User: Which surface of the PBDC1 homolog from Ustilaginomycotina does this nanobody cover?

Target: MSLSTFDPNQAQNLPEIEKQIAVRCVEHAQTYWSLLQKVRGSALRLTKLDNDIYSDFEQTFPELASSDDAIRKIDEDAMKSPAGKEKWRNFIMKYEKTVADYNFGTLIRTDASDEYTQDNTIFLTRFQFYVFEIARCRRGMNDWVFHQARKEKSENAAK

Starting nanobody: DVQLVESGGGLVQPGGSLRLSCAASGFTFSLRSMGWFRQAPGKEREFIGAITGGGGITYYAVSEKGRFTISRDNSKNTLYLQMNSLRPEDTAVYYCAAAGSYHLRPRREKDYAYWGQGTLVTVSS

Predicted structure:
Amino acid sequence: MSLSTFDPNQAQNLPEIEKQIAVRCVEHAQTYWSLLQKVRGSALRLTKLDNDIYSDFEQTFPELASSDDAIRKIDEDAMKSPAGKEKWRNFIMKYEKTVADYNFGTLIRTDASDEYTQDNTIFLTRFQFYVFEIARCRRGMNDWVFHQARKEKSENAAK
Amino acid sequence: DVQLVESGGGLVQPGGSLRLSCAASGFTFSLRSMGWFRQAPGKEREFIGAITGGGGITYYAVSEKGRFTISRDNSKNTLYLQMNSLRPEDTAVYYCAAAGSYHLRPRREKDYAYWGQGTLVTVSS
Repeated sequence: MSLSTFDPNQAQNLPEIEKQIAVRCVEHAQTYWSLLQKVRGSALRLTKLDNDIYSDFEQTFPELASSDDAIRKIDEDAMKSPAGKEKWRNFIMKYEKTVADYNFGTLIRTDASDEYTQDNTIFLTRFQFYVFEIARCRRGMNDWVFHQARKEKSENAAK
Repeated sequence: DVQLVESGGGLVQPGGSLRLSCAASGFTFSLRSMGWFRQAPGKEREFIGAITGGGGITYYAVSEKGRFTISRDNSKNTLYLQMNSLRPEDTAVYYCAAAGSYHLRPRREKDYAYWGQGTLVTVSS
């Protein structure tokens, strides 16, 4: 079942199976956010293949890899265009036997400078999530989440 | 038709305790983070705290100082606020609110899509 047409805002009208899938996607996002709060993104490893995935991303999408802005703020329309879908599909299929969860539906922030919000969240495959989040983590775009959480903890302790 | 209905408010003496409930319907409760706000007379509505859809993570406004506990029961579509060591300054209308989809740490009024009508808590001797 494709998750590309799923809209969680309409979840009350979905078949029970699609509601269960949506719940698992939200739980994954919550777990990942908690991890970013506890460990600097620049120190995270998301898969055993992070180095391979990141190198392959740079070769496959040099136009994205050469632009911090393109990694920070995902162009969903470009990814879901006919040309974009074909290129991503070809890239993803290289890893279908080595990344077991590659095709799971996964929530990702559209803009890494903001939190998961209704207007800052889209669905991608788990492999696409790894590609962008590995890049975001390595380029330090997620470190603010860790620092903000430490600030909040320090402020609560001083009270 | 989304509905959030708070209950359990009333008059309580200083130092007392009160448990508020919020019954939710019209949406998939377990998908949404839920929050509590309050509004004292003449003041802006104030964030108290929130709990994630699965219930595993709670967080609170710093001003709360550990007297309040948020919990949820997804099998009953109900959100709870346990308030202990109540003070006269806790007198307010208390509101239950449901966050927008995918909003994982909603803290501001604009982060919440649906609101209850509120329940009055009066702390007075």

Reply: It covers the target's helical face from Ala22 to Trp33, the Glu115 to Gln118 loop, and strand residues Leu107, Thr121 and Phe123. Numbering is sequential along each chain, without an antibody scheme. All structures and effects here are computed predictions, untested by experiment.

User: What does G54L do to the nanobody?

Reply: Gly54 in CDR2 only grazes the target's Gln30. With leucine, predicted affinity falls, so the starting design remains the current lead. No reliable pose emerges to explain why.

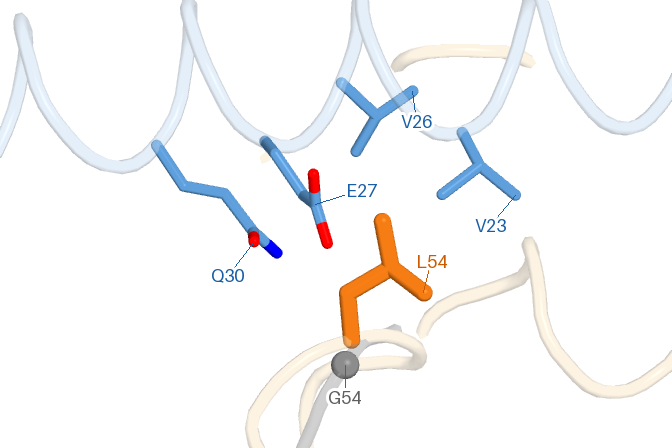
G54L is shown with the old residue gray, the new orange, and target Val23, Val26, Glu27 and Gln30 blue. Here and below, any dashes link polar atoms that lie close in one sampled model; only those that persist from model to model count as bonds in the text.

User: What about L31I, T52N, S101N and H103W together?

Reply: Leu31 in CDR1 rests on target Ala22, Val23 and Val26, and Thr52 on target Gln30. In CDR3, Ser101 hydrogen-bonds to target Asn9 and His103 meets target Thr117. Predicted affinity decreases sharply. The variant cannot be placed confidently, and no single edit can be blamed.

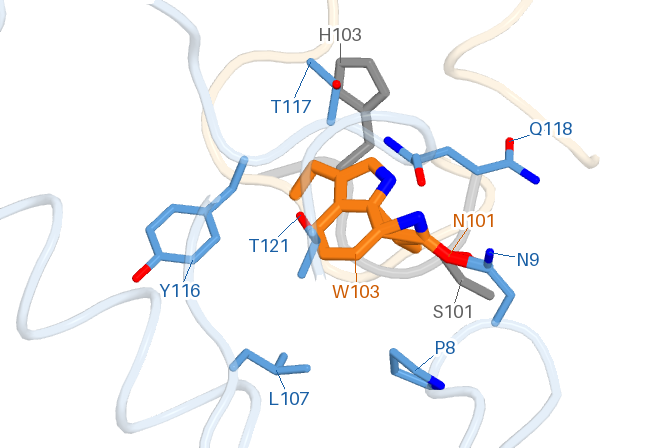
H103W and S101N appear beside target Asn9, Thr117 and Gln118.

User: And S101L alone?

Reply: This removes the hydroxyl that bonds to target Asn9. The edit is predicted to be strongly deleterious. No dependable pose remains, so the starting interface may rely on that bond.

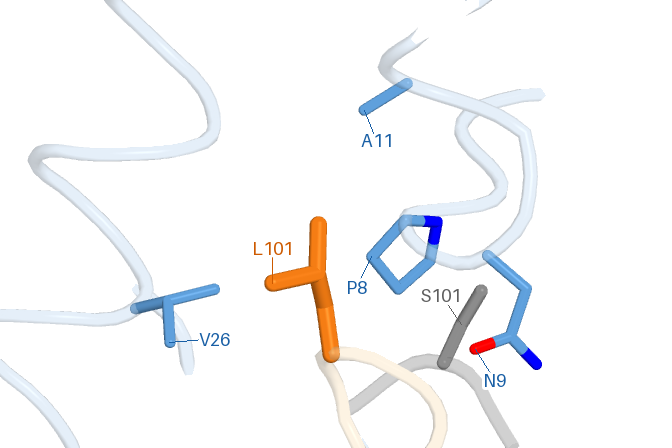
S101L is drawn with target Pro8, Asn9 and Ala11.

User: How about G53A, G54L, Y102F and H103T?

Reply: Both glycines skim target Gln30, His103 meets target Thr117, and Tyr102 lies among target Pro8, Val26, Leu107, Thr121 and Phe123. Predicted affinity rises, and this variant becomes the current lead.

Leu54 now covers target Val23, Val26 and Glu27. Phe102 keeps tyrosine's neighbours and adds target Phe6, while Thr103 hydrogen-bonds to the target's Gln118 backbone. Shedding a hydroxyl in a largely nonpolar pocket and securing the loop could both help, but their contributions are not separated.

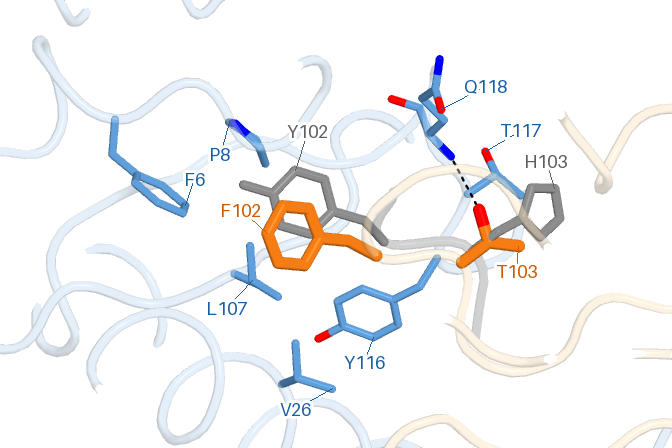
Y102F and H103T appear with target Phe6, Leu107, Thr117 and Gln118.

User: What happens with R32S and T103Q?

Reply: Arg32 brushes target Ala11 and Gln118; Thr103 touches target Thr117 and bonds to the Gln118 backbone. The predicted effect is negative. Ser32 only skims target Asn9, and Gln103 loses the backbone bond, perhaps because its polar group reaches too far, though either edit could be responsible.

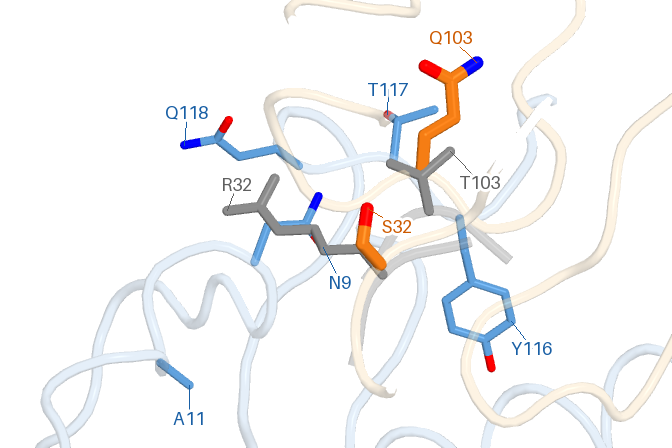
T103Q and R32S are shown near target Asn9, Thr117 and Gln118.

User: What does S101L do in the current lead?

Reply: Ser101 here hydrogen-bonds to target Pro8 and, through its backbone, target Gln118. The edit is predicted to be neutral and is not kept. Leucine nestles against target Phe6, Pro8 and Ala11 and retains one Gln118 bond, so packing may offset lost polar contacts. The same edit can behave quite differently in a new background.

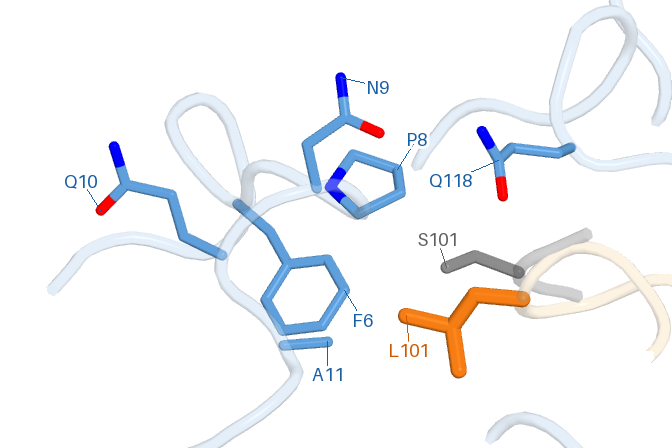
S101L appears among target Phe6, Pro8, Ala11 and Gln118.

User: And R32H?

Reply: Arg32 has only glancing contact with target Ala11 and Gln118. Predicted affinity is about unchanged, and the current lead stands. Histidine finds no lasting partner, suggesting that this position contributes little.

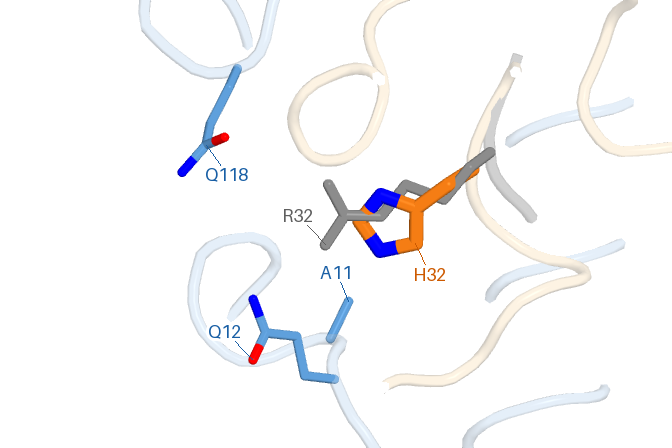
R32H is drawn with target Ala11, Gln12 and Gln118.

User: How does G55Y fare?

Reply: Gly55 in CDR2 makes no consistent target contact. Tyrosine is predicted to destabilize the complex. It does reach target Gln30, so contacts alone do not explain the loss; the loop may need glycine's flexibility.

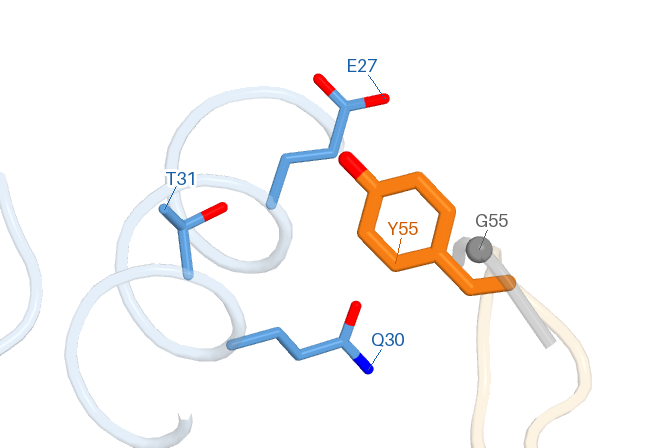
G55Y is shown beside target Glu27, Gln30 and Thr31.

User: What about the reversal, L54G?

Reply: Leu54 covers target Val23, Val26 and Glu27, with a backbone bond to Gln30. The predicted effect is neutral, and leucine stays. Glycine loses those contacts, while binder Thr52 regains target Gln30. The earlier four-edit gain therefore probably owes little to Leu54.

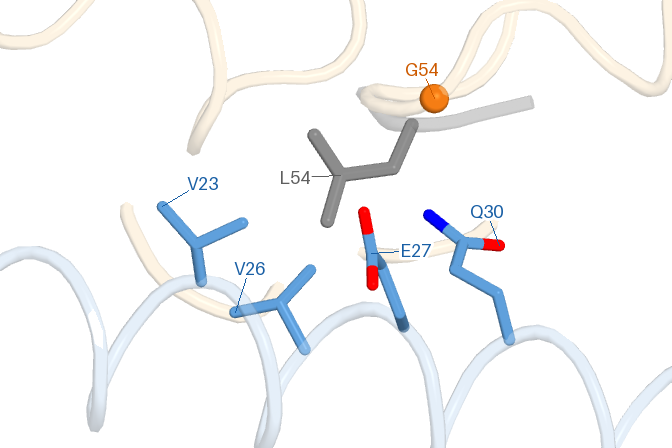
L54G appears with target Val23, Val26, Glu27 and Gln30.

User: What does S30I do?

Reply: The binder's Ser30, in CDR1, has no stable target partner. Predicted affinity increases, and Ile30 joins the current lead. Isoleucine has no stable partner either, although binder Ala53 gains a backbone bond to target Gln30. The effect may be indirect, through loop shape.

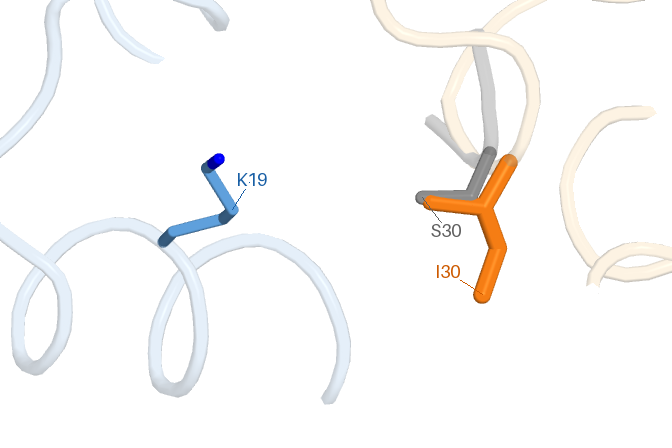
S30I is drawn with target Lys19.

User: And L31I, G55L, I57Y and R105Q?

Reply: Leu31 touches target Val23, Gly55 is free, and Ile57 lies on target Gln30, Trp33 and Ser34. Arg105 forms salt bridges with target Glu115 and Glu152. Predicted affinity falls steeply. Tyr57 loses hold of the helix, and Gln105 trades the salt bridges for target Trp33 and Gln37. Either could matter, as could replacing Gly55 again.

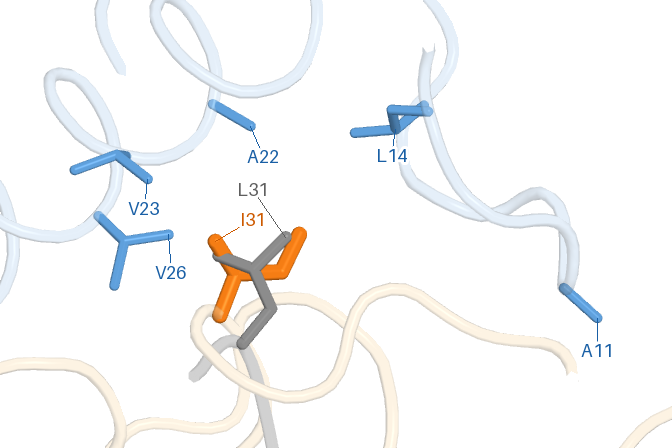
L31I is shown with target Ala22, Val23 and Val26.

User: How about L54H?

Reply: Leu54 sits against target Val23, Val26 and Glu27. The predicted effect is strongly negative. Histidine hydrogen-bonds to Glu27 but leaves Val26. Since glycine is tolerated, the cost probably comes from fitting a polar ring beside the valines more than from lost packing.

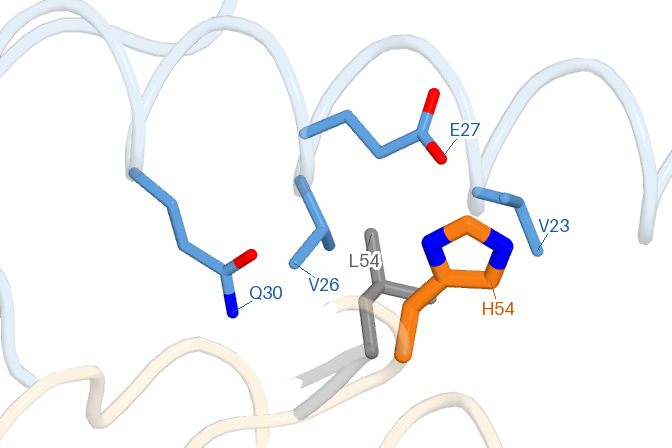
L54H appears beside target Val23, Val26 and Glu27.

User: What about Y59L with R105W?

Reply: Tyr59 hydrogen-bonds to target Trp33 and Gln37, while Arg105 pairs with target Glu115 and Glu152. Predicted affinity holds roughly steady, and neither edit is kept. Leu59 loses contact and Trp105 merely brushes the surface, so those polar interactions seem dispensable. That weakens lost salt bridges as an explanation for the R105Q variant.

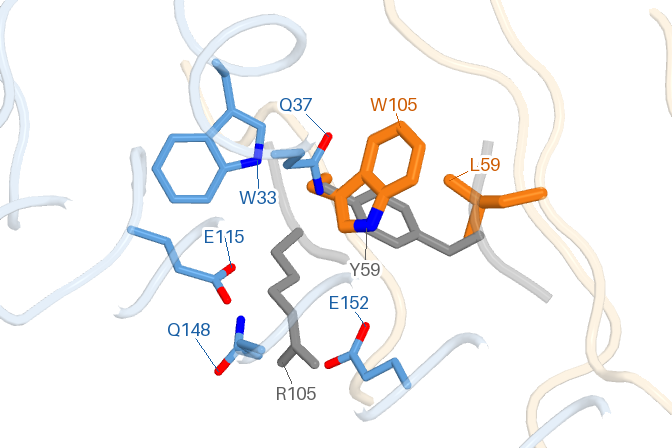
R105W and Y59L are drawn with target Trp33, Gln37, Glu115 and Glu152.

User: And G100R with S101E?

Reply: Gly100 bonds through its backbone to target Asn9, and Ser101 now only grazes target Pro8 and Gln118. The pair is predicted to be beneficial and enters the current lead. Arg100 forms a salt bridge with target Asp119, both new residues lean on target Gln118, and Glu101 bonds to it backbone to backbone. A firmer grip on this loop is the likely reason, though neither edit is isolated.

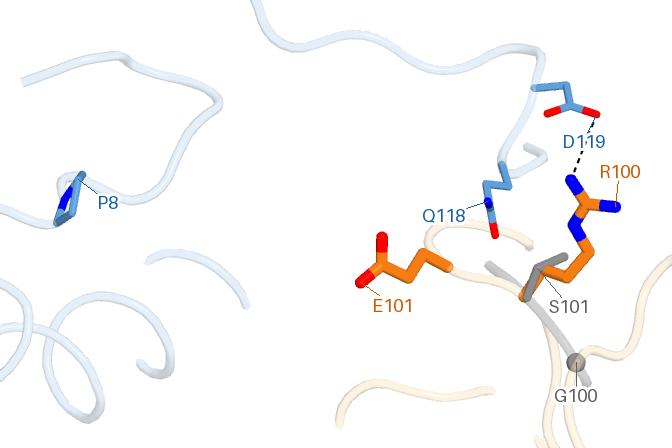
S101E and G100R appear with target Pro8, Gln118 and Asp119.

User: What do A53Y, L54I, E101Y and F102N do?

Reply: Ala53 bonds to target Gln30, Leu54 covers the helix, Glu101 holds target Gln118, and Phe102 lies against target Leu107, Thr121 and Phe123. Predicted affinity decreases greatly. The pose shifts, and Asn102 gains hydrogen bonds but loses Phe123. A small amide plausibly fills this pocket poorly, although the other edits may contribute.

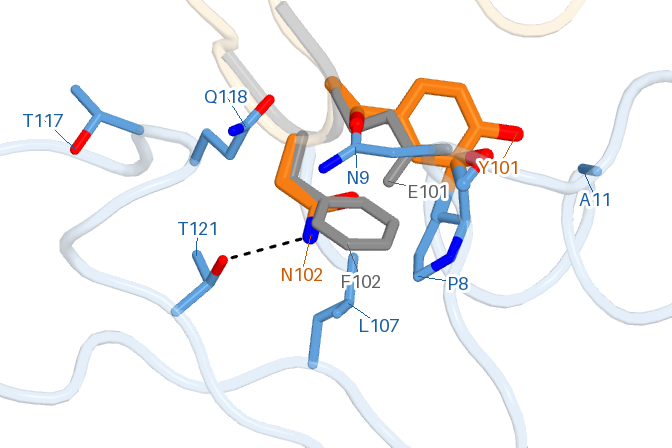
F102N and E101Y are shown with target Asn9, Leu107, Gln118 and Thr121.

User: How do A53L and L104F fare?

Reply: Ala53 bonds to target Gln30. Leu104 fits against target Ala29, Gln30 and Tyr116, pairing with the Tyr116 backbone. The variant is predicted to destabilize the complex severely. Leu53 adds target Val26 and Phe104 adds target Trp33, but both backbone bonds disappear, suggesting that the extra bulk pushes the loops out of place.

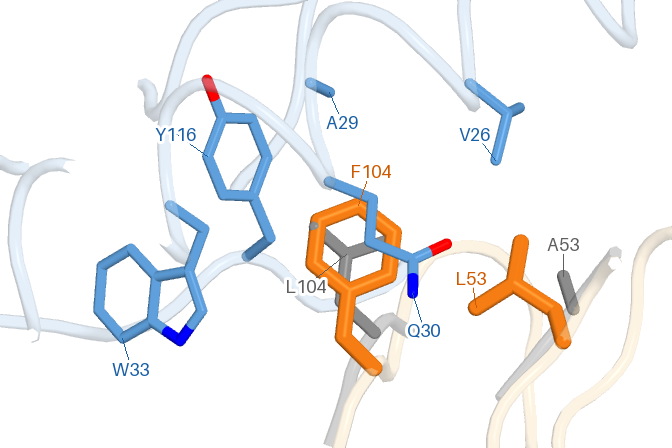
L104F and A53L appear among target Val26, Gln30, Trp33 and Tyr116.

User: What about I57V and L104S?

Reply: Ile57 now just skims target Ser34, whereas Leu104 bridges the target's helix and Tyr116. Predicted affinity falls sharply, with no trustworthy pose. Losing leucine's nonpolar bulk seems the likelier cause, though the edits come together.

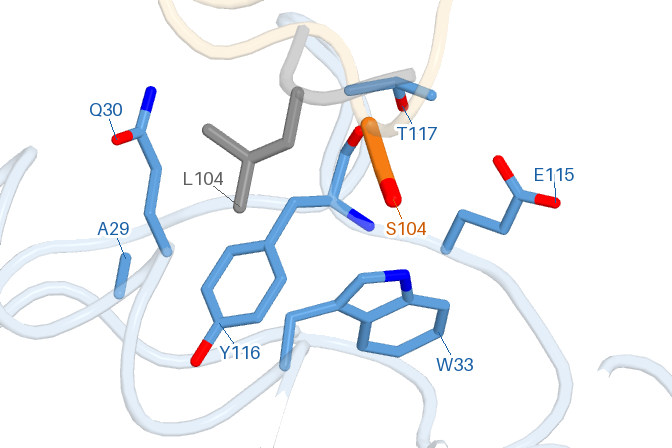
L104S is laid onto the earlier design's pose beside target Ala29, Gln30 and Tyr116.

User: And A53S with L54I?

Reply: Ala53 bonds through its backbone to target Gln30, and Leu54 covers target Val23, Val26 and Glu27. The pair is predicted to be highly deleterious. Both replacements keep those partners, but binder Phe102 loses target Phe123 and binder Thr103 loses target Thr117. Small CDR2 changes may thus disturb how CDR3 sits.

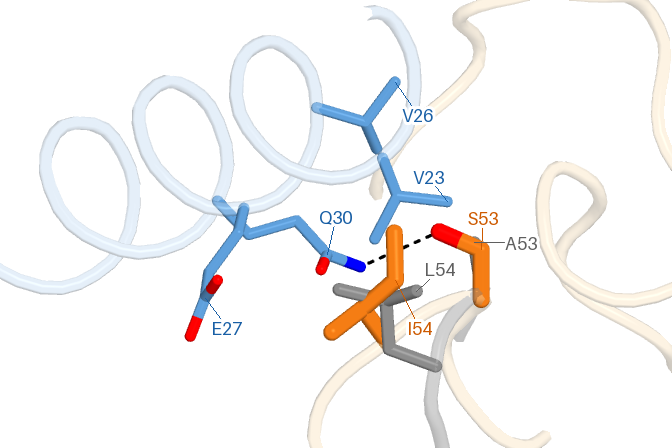
L54I and A53S are drawn with target Val23, Val26, Glu27 and Gln30.

User: Which design is best overall, and what does this target want?

Reply: The best carries S30I, G53A, G54L, G100R, S101E, Y102F and H103T, with a confidently modelled interface and predicted affinity far above the start.

Its sequence is: DVQLVESGGGLVQPGGSLRLSCAASGFTFILRSMGWFRQAPGKEREFIGAITALGGITYYAVSEKGRFTISRDNSKNTLYLQMNSLRPEDTAVYYCAAAREFTLRPRREKDYAYWGQGTLVTVSS

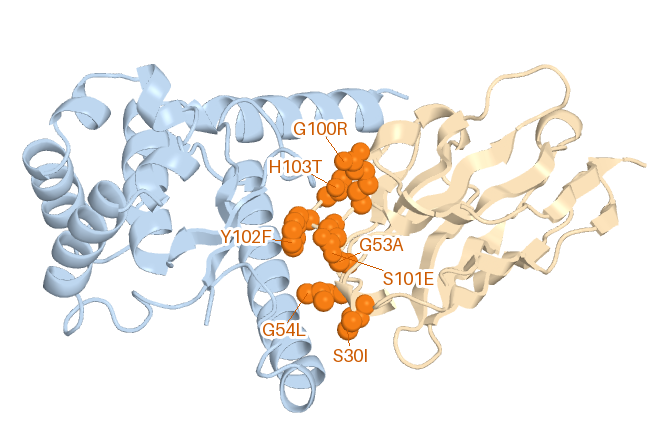
The whole complex shows the target pale blue, the binder pale orange, and side chains changed from the start as orange spheres.

The predictions favor an interface carried by CDR3: an aromatic Phe102 against target Leu107, Thr121 and Phe123, and a medium-sized, nonpolar Leu104 between the target's helix and Tyr116. Around these, they favor polar contacts with the target loop, with short Thr103 and the Glu101 backbone bonding to Gln118, and positive Arg100 pairing with Asp119. Elsewhere on the binder, they favor small Ala53, glycine at 55, leucine or glycine at 54, and Ile30, whose benefit appears indirect. Positions 32, 59 and 105 tolerate some change.

They disfavor histidine at 54 and tyrosine at 55 and, judging from combined edits, bulk at 53, isoleucine at 54, small polar residues at 102 or 104, and an aromatic ring at 104.